# Shaping a minibinder against a Pseudomonas HEPN domain protein

Our target is a HEPN domain-containing protein from Pseudomonas: MQQLAHEERLSGQKIKKERLEELYILVCHWGNLFFSQYMSLNLVMEGHIDYNEYLDRTSTKDLGGFDFSRIEMIIDIYGAQLGPSYEKVMEAREAINEVNAAHKFAYKQGRPGDVYKRPAADAQMAFGEACDELKRVISEAARAA

Our starting design is a 63-residue minibinder: MMTKEDLEYKIKLLLMFLNQYSNPISKKERKELNKKAEKMSKEEAEKYLKELEKEYEKIEKSQ

Predicted starting complex, target first:
Amino acid sequence: MQQLAHEERLSGQKIKKERLEELYILVCHWGNLFFSQYMSLNLVMEGHIDYNEYLDRTSTKDLGGFDFSRIEMIIDIYGAQLGPSYEKVMEAREAINEVNAAHKFAYKQGRPGDVYKRPAADAQMAFGEACDELKRVISEAARAA
Amino acid sequence: MMTKEDLEYKIKLLLMFLNQYSNPISKKERKELNKKAEKMSKEEAEKYLKELEKEYEKIEKSQ
Repeated sequence: MQQLAHEERLSGQKIKKERLEELYILVCHWGNLFFSQYMSLNLVMEGHIDYNEYLDRTSTKDLGGFDFSRIEMIIDIYGAQLGPSYEKVMEAREAINEVNAAHKFAYKQGRPGDVYKRPAADAQMAFGEACDELKRVISEAARAA
Repeated sequence: MMTKEDLEYKIKLLLMFLNQYSNPISKKERKELNKKAEKMSKEEAEKYLKELEKEYEKIEKSQ
């Protein structure tokens, strides 16, 4: 009984470590996709491409259902201490969405987008910093597992 | 036509990408390079931005 319980605990620790490593990779991949999308949208703000070309560039990368459920499941089951850092990433993403929505509204009215470049860059940098902090905390949790 | 300030913002975004997602530079190196970019002339920043854009495109193509 003691030997079996010990082996089950070690197996559970290995699984937790593996799921946290997977989470780190998911956050890296996810962040890369968002930065690529944001870079393309910056081109619309600069007047280099139109909104339809932006949508074409991002449609093959559109993972709108990108596995947020799996990210959240891993946090809920294996990484409760990651919740605050994850929430900050989501808040920062919402800040980007607010700038992008304002720009989209202005664009549909035929107004120039260049005034959104700085607010977008500031929000994008804050998002990157939140992702960096989340990855740091994931790394700590994985090492402790 | 990009101002120096526009160049700085794009450089900082690309440095964050390289720090976060491809990891050729550390967070400390990114902060030092951000400060260096602030001190660059417009011509130096244009050249540096082109170098960063090439690195970004290589990473994008590998994905």

The site is mostly helical. The target's Phe35, Met39, Ala121 and Met125 form a nonpolar patch, bordered by polar residues including Asn32, Glu46, Arg118, Glu129 and Asp132. The binder lays its first helix across this patch, with some help from its third.

Every structure and effect we discuss comes from comparing computed models, and none is measured. Each step begins from the running best, and only improvements carry forward.

## Step 1: Q63H

We begin at the binder's tail, where Gln63 has no lasting contact with the target. Once Q63H is made, the predicted interaction stays about the same. The histidine only grazes the target's Thr60, probably too lightly to matter, so we keep the starting design.

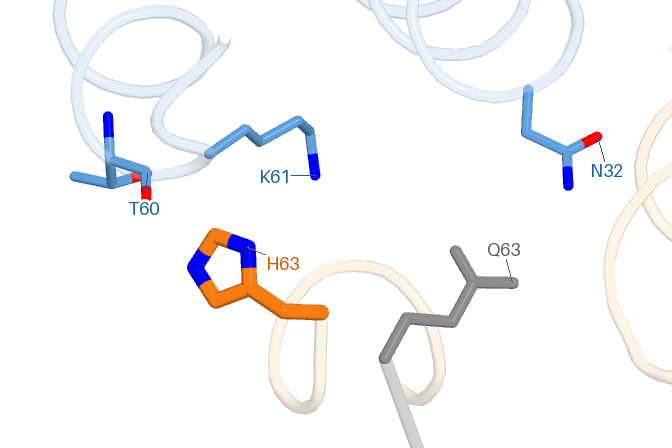
Q63H, with the old side chain in gray, the new one in orange, and the target's Asn32, Thr60 and Lys61 in blue. Only one of the repeated predictions is pictured each time, with dashes for its possible hydrogen bonds; the text goes by what most predictions agree on, which may be fewer bonds.

## Step 2: D6E and L13I

Both mutations lie in the binder's first helix. Asp6 has no regular partner, while Leu13 nestles among the target's Phe35, Met39, Ala121 and Gln124. The modeled complex suggests that the pair greatly loosens binding.

No reliable pose emerges, and both are dropped. Isoleucine branches closer to the backbone than leucine and may fit this patch poorly, but we cannot separate its effect from that of D6E.

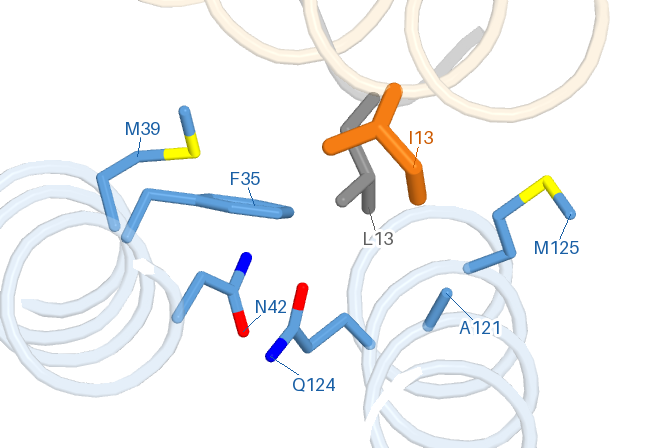
L13I among the target's Phe35, Met39, Ala121 and Gln124.

## Step 3: Y21M

Further along the first helix, the binder's Tyr21 rests against the target's Asn32. Given Y21M, the variant is expected to surpass the running best, and we carry it forward.

Met21 lies against the target's Phe35, Ser36 and Met39, and its backbone hydrogen bonds to Asn32. A flexible, nonpolar chain plausibly follows this surface better than a rigid ring. The pose also shifts: the binder's Tyr9 gains hydrogen bonding to the target's Asp122, while salt bridges to the target's Arg118 and Glu46 disappear.

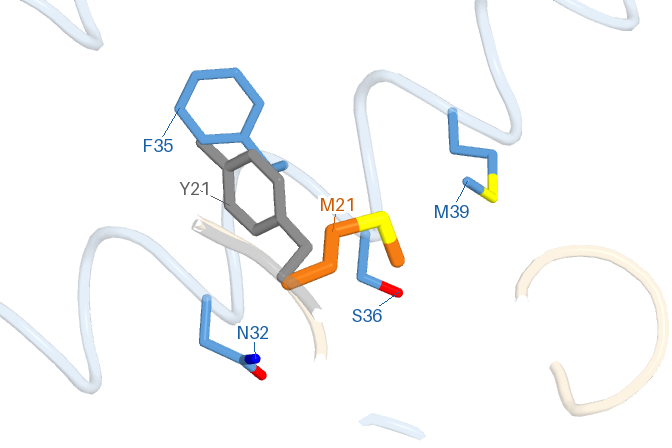
Y21M beside the target's Asn32, Phe35, Ser36 and Met39, with the old binder laid onto the new pose.

## Step 4: K12I and Q20M

On the same helix, Lys12 leans on the target's Met125. The binder's Gln20 touches the target's Phe35 and hydrogen bonds to its Asp132. The predicted grip of the K12I and Q20M variant loosens, so neither stays.

In a shifted pose, Ile12 only brushes the target's Met125, and Met20 skims its Gly128, Asp132 and Lys135. Methionine cannot replace glutamine's hydrogen bond to aspartate. That loss and the thinner packing may outweigh the returning salt bridges to the target's Arg118 and Glu46.

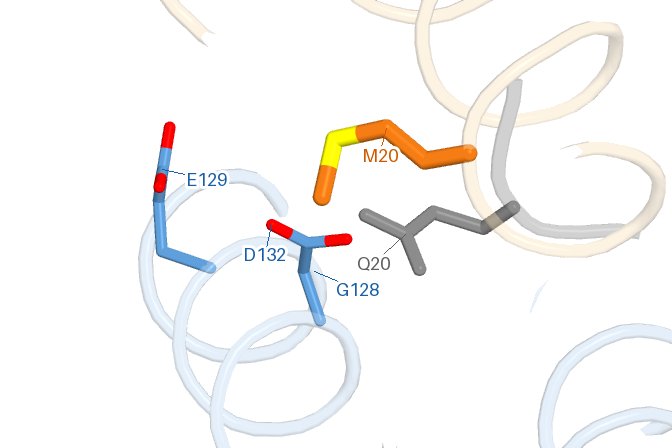
Q20M near the target's Gly128, Glu129 and Asp132, with the old binder laid onto the new pose.

## Step 5: F17A

The binder's Phe17, also in the first helix, presses against the target's Phe35, Tyr38, Met39 and Gln124. We alter it by F17A, and the modeled grip thereby tightens. This becomes the running best.

Alanine still reaches the target's Phe35 and Met39. The pose shifts, the binder's Leu13 meets the target's Met39, and the binder's Glu5 and Lys10 regain salt bridges to the target's Arg118 and Glu46. Although some other contacts go, the ring may have been keeping the helix from seating well.

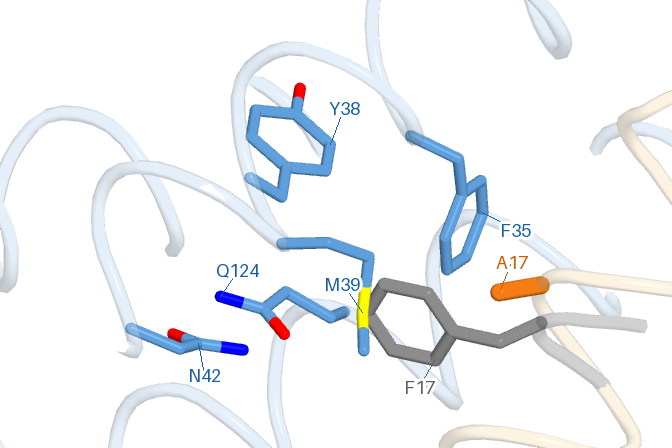
F17A facing the target's Phe35, Tyr38, Met39 and Gln124.

## Step 6: A17W

The binder's Ala17 now touches the target's Phe35 and Met39. Once A17W is made, the predicted interaction is severely undermined, and alanine stays.

Of those target partners, tryptophan keeps only Phe35. The binder's Asn19 and Met21 also lose hydrogen bonds to the target's Asp132 and Asn32. With alanine ahead of both aromatic residues, we can infer that there is little room here.

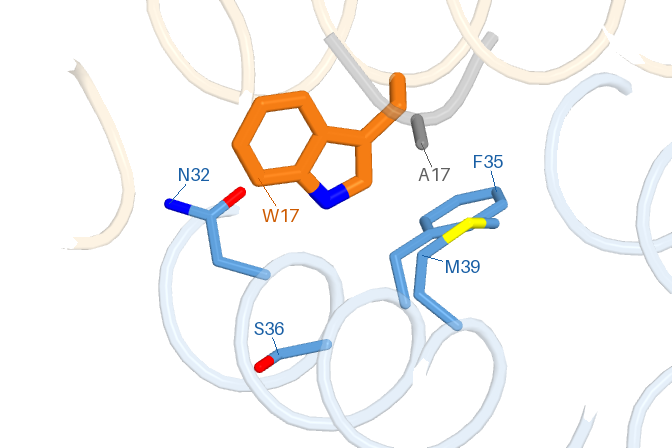
A17W beside the target's Asn32, Phe35, Ser36 and Met39.

## Step 7: L13I, M16L and Y56D

In the binder's first helix, Leu13 contacts the target's Met39, Ala121 and Met125, while Met16 spans the target's Phe35, Met125, Gly128 and Glu129. From the third helix, Tyr56 also covers the target's Met39. The modeled complex suggests that these mutations sharply loosen binding, and all are discarded.

The binder cannot be placed with confidence. Reshaping two central side chains while bringing a charge toward nonpolar surface could spoil the fit, though no single mutation can be blamed.

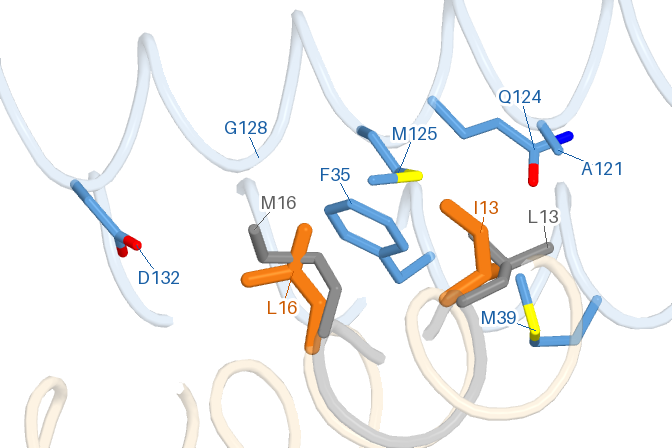
L13I and M16L with the target's Phe35, Met39, Ala121, Met125 and Gly128.

## Step 8: Q63K

Back at the tail, the binder's Gln63 now hydrogen bonds to the target's Asn32. Given Q63K, the variant is expected to roughly equal the running best, which we retain.

Lysine preserves that bond but brings its positive charge near the target's Lys61. Any repulsion seems to cost little, perhaps because a chain end can adjust.

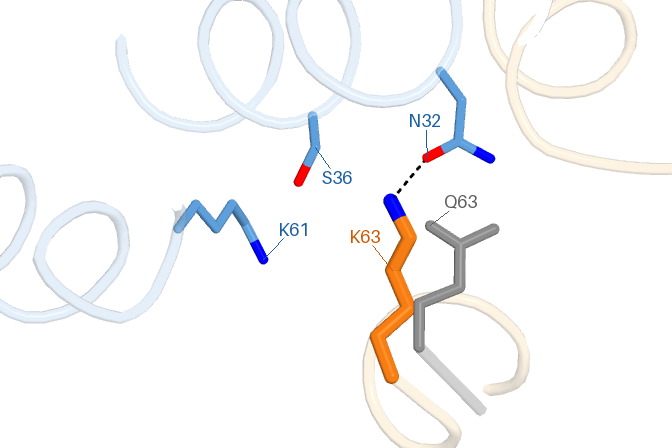
Q63K near the target's Asn32, Ser36 and Lys61.

## Step 9: N19R

Asn19, in the binder's first helix, hydrogen bonds to the target's Asp132. The computed grip of the N19R variant tightens, and we keep the arginine.

Arg19 forms a salt bridge with that aspartate, while the binder's Arg30 gives up its own bridge to it. A long, positive side chain on the main binding helix may be better placed to pair with this acid.

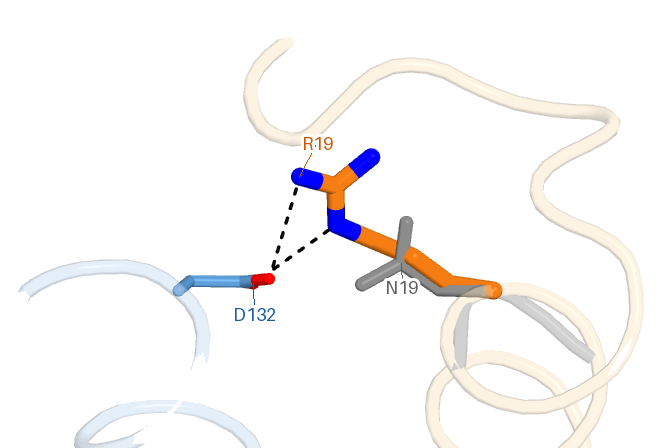
N19R beside the target's Asp132.

## Step 10: Y9G, L13F and Q20E

All three lie in the binder's first helix. Tyr9 rests on the target's Arg118 and Ala121, and Leu13 on the nonpolar patch. Gln20 touches the target's Phe35 and hydrogen bonds to its Gly128 backbone and Asp132. We alter the binder at all three positions, and its predicted grip is greatly loosened. None carries forward.

With no trustworthy pose, we have only chemistry to go on. Glycine can destabilize a helix, phenylalanine may crowd the patch, and glutamate would replace a hydrogen bond donor with a negative charge beside an aspartate.

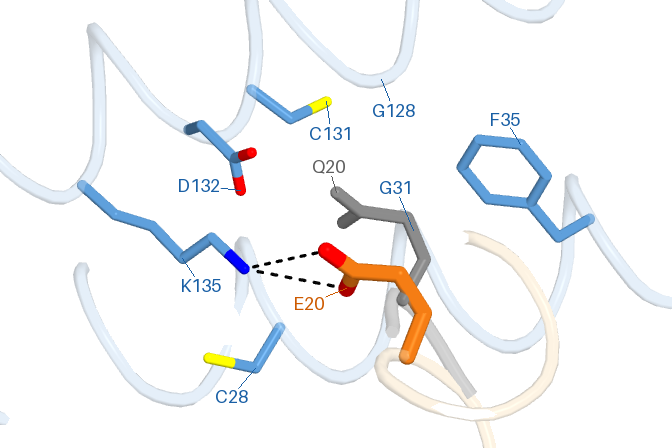
Q20E among the target's Phe35, Gly128, Asp132 and Lys135.

## Step 11: L13F and R30S

The binder's Leu13 sits against the target's Met39, Ala121 and Met125. Arg30, in the binder's second helix, makes a salt bridge to the target's Glu129. Once L13F and R30S are made, the modeled interaction is badly undermined, so both are dropped.

Phe13 additionally reaches the target's Phe35 and Gln124, yet the binder's Ala17 loses the target's Met39, and Ser30 finds no steady partner. The ring may wedge the surfaces apart, the lost bridge may matter, or both. Touching more residues need not mean fitting better.

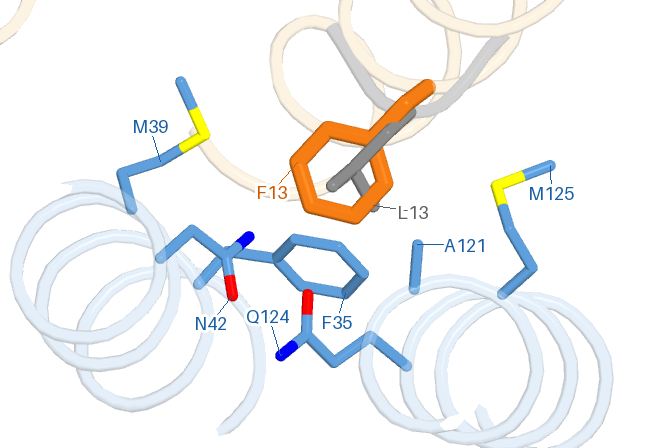
L13F among the target's Phe35, Met39, Ala121, Gln124 and Met125.

## Step 12: Y9M and I59V

The binder's Tyr9 lies against the target's Arg118 and Ala121, while Ile59, in the binder's third helix, makes no consistent contact. The modeled complex suggests that Y9M with I59V tightens binding, and both join the running best.

Met9 keeps the same partners and Val59 still has none, so the contacts do not explain the gain, and neither mutation can claim it alone.

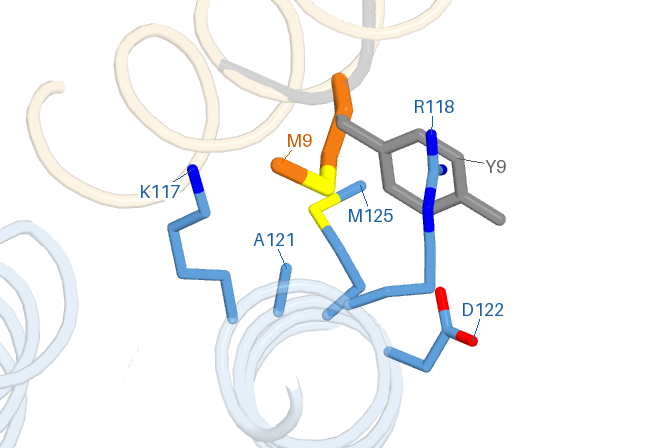
Y9M near the target's Arg118, Ala121, Asp122 and Met125.

## Step 13: Q63N

The binder's terminal Gln63 still hydrogen bonds to the target's Asn32. Given Q63N, the variant is expected to bind about as well as the running best, which stands. The shorter amide makes the same bond, which probably explains the tie.

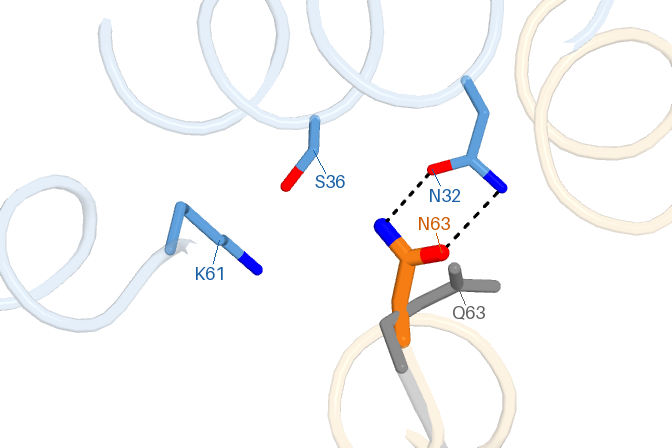
Q63N beside the target's Asn32, Ser36 and Lys61.

## Step 14: R19K

The binder's Arg19 pairs with the target's Asp132, close to the target's positive Lys135. The predicted grip of the R19K variant neither tightens nor loosens appreciably, so arginine stays.

Lysine keeps the salt bridge and the like-charged neighbor, although the binder's Gln20 loses its packing against the target's Gly128. Positive charge appears to matter more here than which residue supplies it.

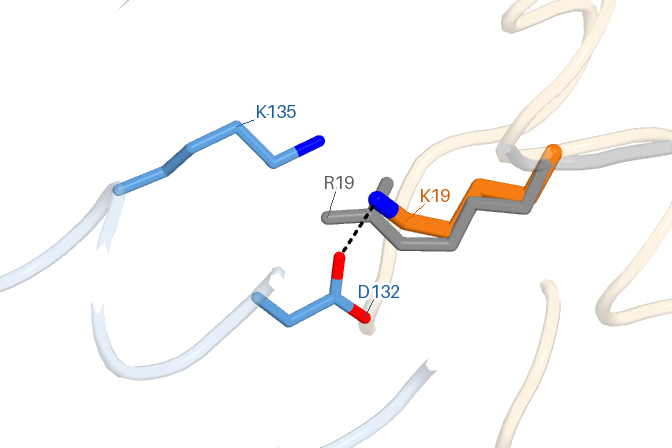
R19K with the target's Asp132 and Lys135.

## Step 15: L18I, P24L and Q63N

Leu18, in the binder's first helix, and Pro24, in the following loop, have no steady hold on the target. The binder's Gln63 bonds to the target's Asn32. We alter all three, the computed grip is thereby tightened, and all carry forward.

Ile18 and Leu24 still lack target partners, and Asn63 keeps the hydrogen bond. The binder's Met21 loses its backbone bond to the target's Asn32, and the binder's Lys27 nears the target's like-charged Arg136. None of this accounts for the gain. Since Q63N alone is neutral, the other mutations may contribute, perhaps through the binder's own fold.

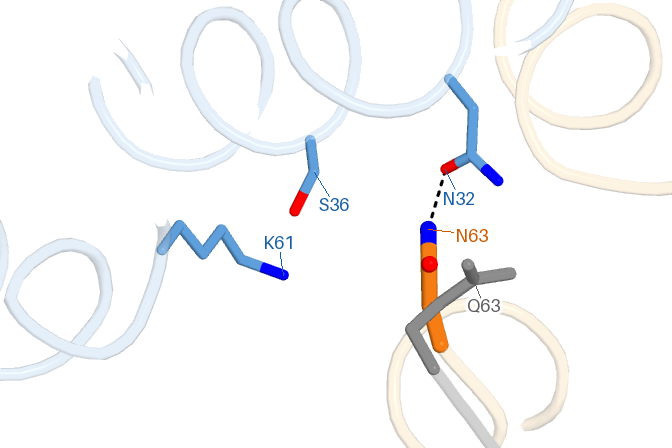
Q63N with the target's Asn32, Ser36 and Lys61.

## Step 16: R30K

In the binder's second helix, Arg30 now only skims the target's Met125, Glu129 and Asp132. Once R30K is made, the predicted interaction is essentially preserved, and we keep arginine. Lysine forms a salt bridge with the target's Glu129, but such a pair may add little where water competes for both charges.

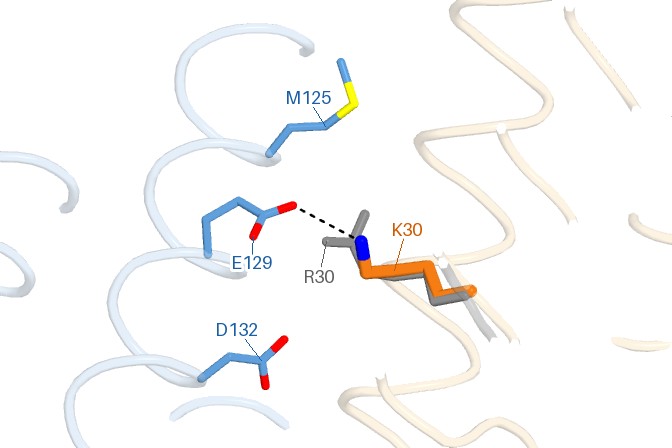
R30K near the target's Met125, Glu129 and Asp132.

## The resulting design

The overall best carries Y9M, F17A, L18I, N19R, Y21M, P24L, I59V and Q63N. It is predicted to bind far better than the start, with a confidently modeled interface.

Here is its sequence: MMTKEDLEMKIKLLLMAIRQMSNLISKKERKELNKKAEKMSKEEAEKYLKELEKEYEKVEKSN

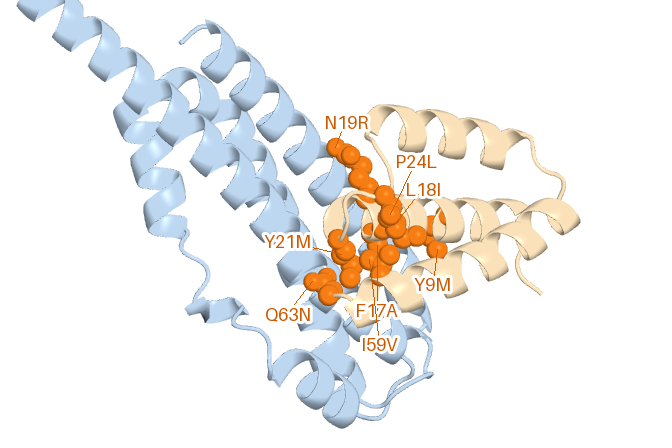
The whole final complex, with the target in pale blue, the binder in pale orange, and side chains that differ from the start as orange spheres.

## What this target wants

The predictions favor a helix with a closely fitting nonpolar face over the target's Phe35, Met39, Ala121 and Met125. On the binder, that means leucine at 13, flexible methionines at 16 and 21, and a small residue at 17, supported by Met9 and Tyr56. The evidence is clearest for positions 17 and 21, since the others change only in combination.

Around that face, the models favor complementary polar groups: arginine or lysine at binder position 19 for the target's Asp132, and a donor such as glutamine at 20 for that aspartate and the target's Gly128 backbone. The binder's Asp6 and Lys10 pair with the target's Arg118 and Glu46, while binder position 63 tolerates every replacement tried.

The predictions argue against aromatic bulk at binder position 17. More tentatively, they disfavor isoleucine or phenylalanine at 13, methionine or glutamate at 20, glycine in the binding helix, and an acid facing the nonpolar patch.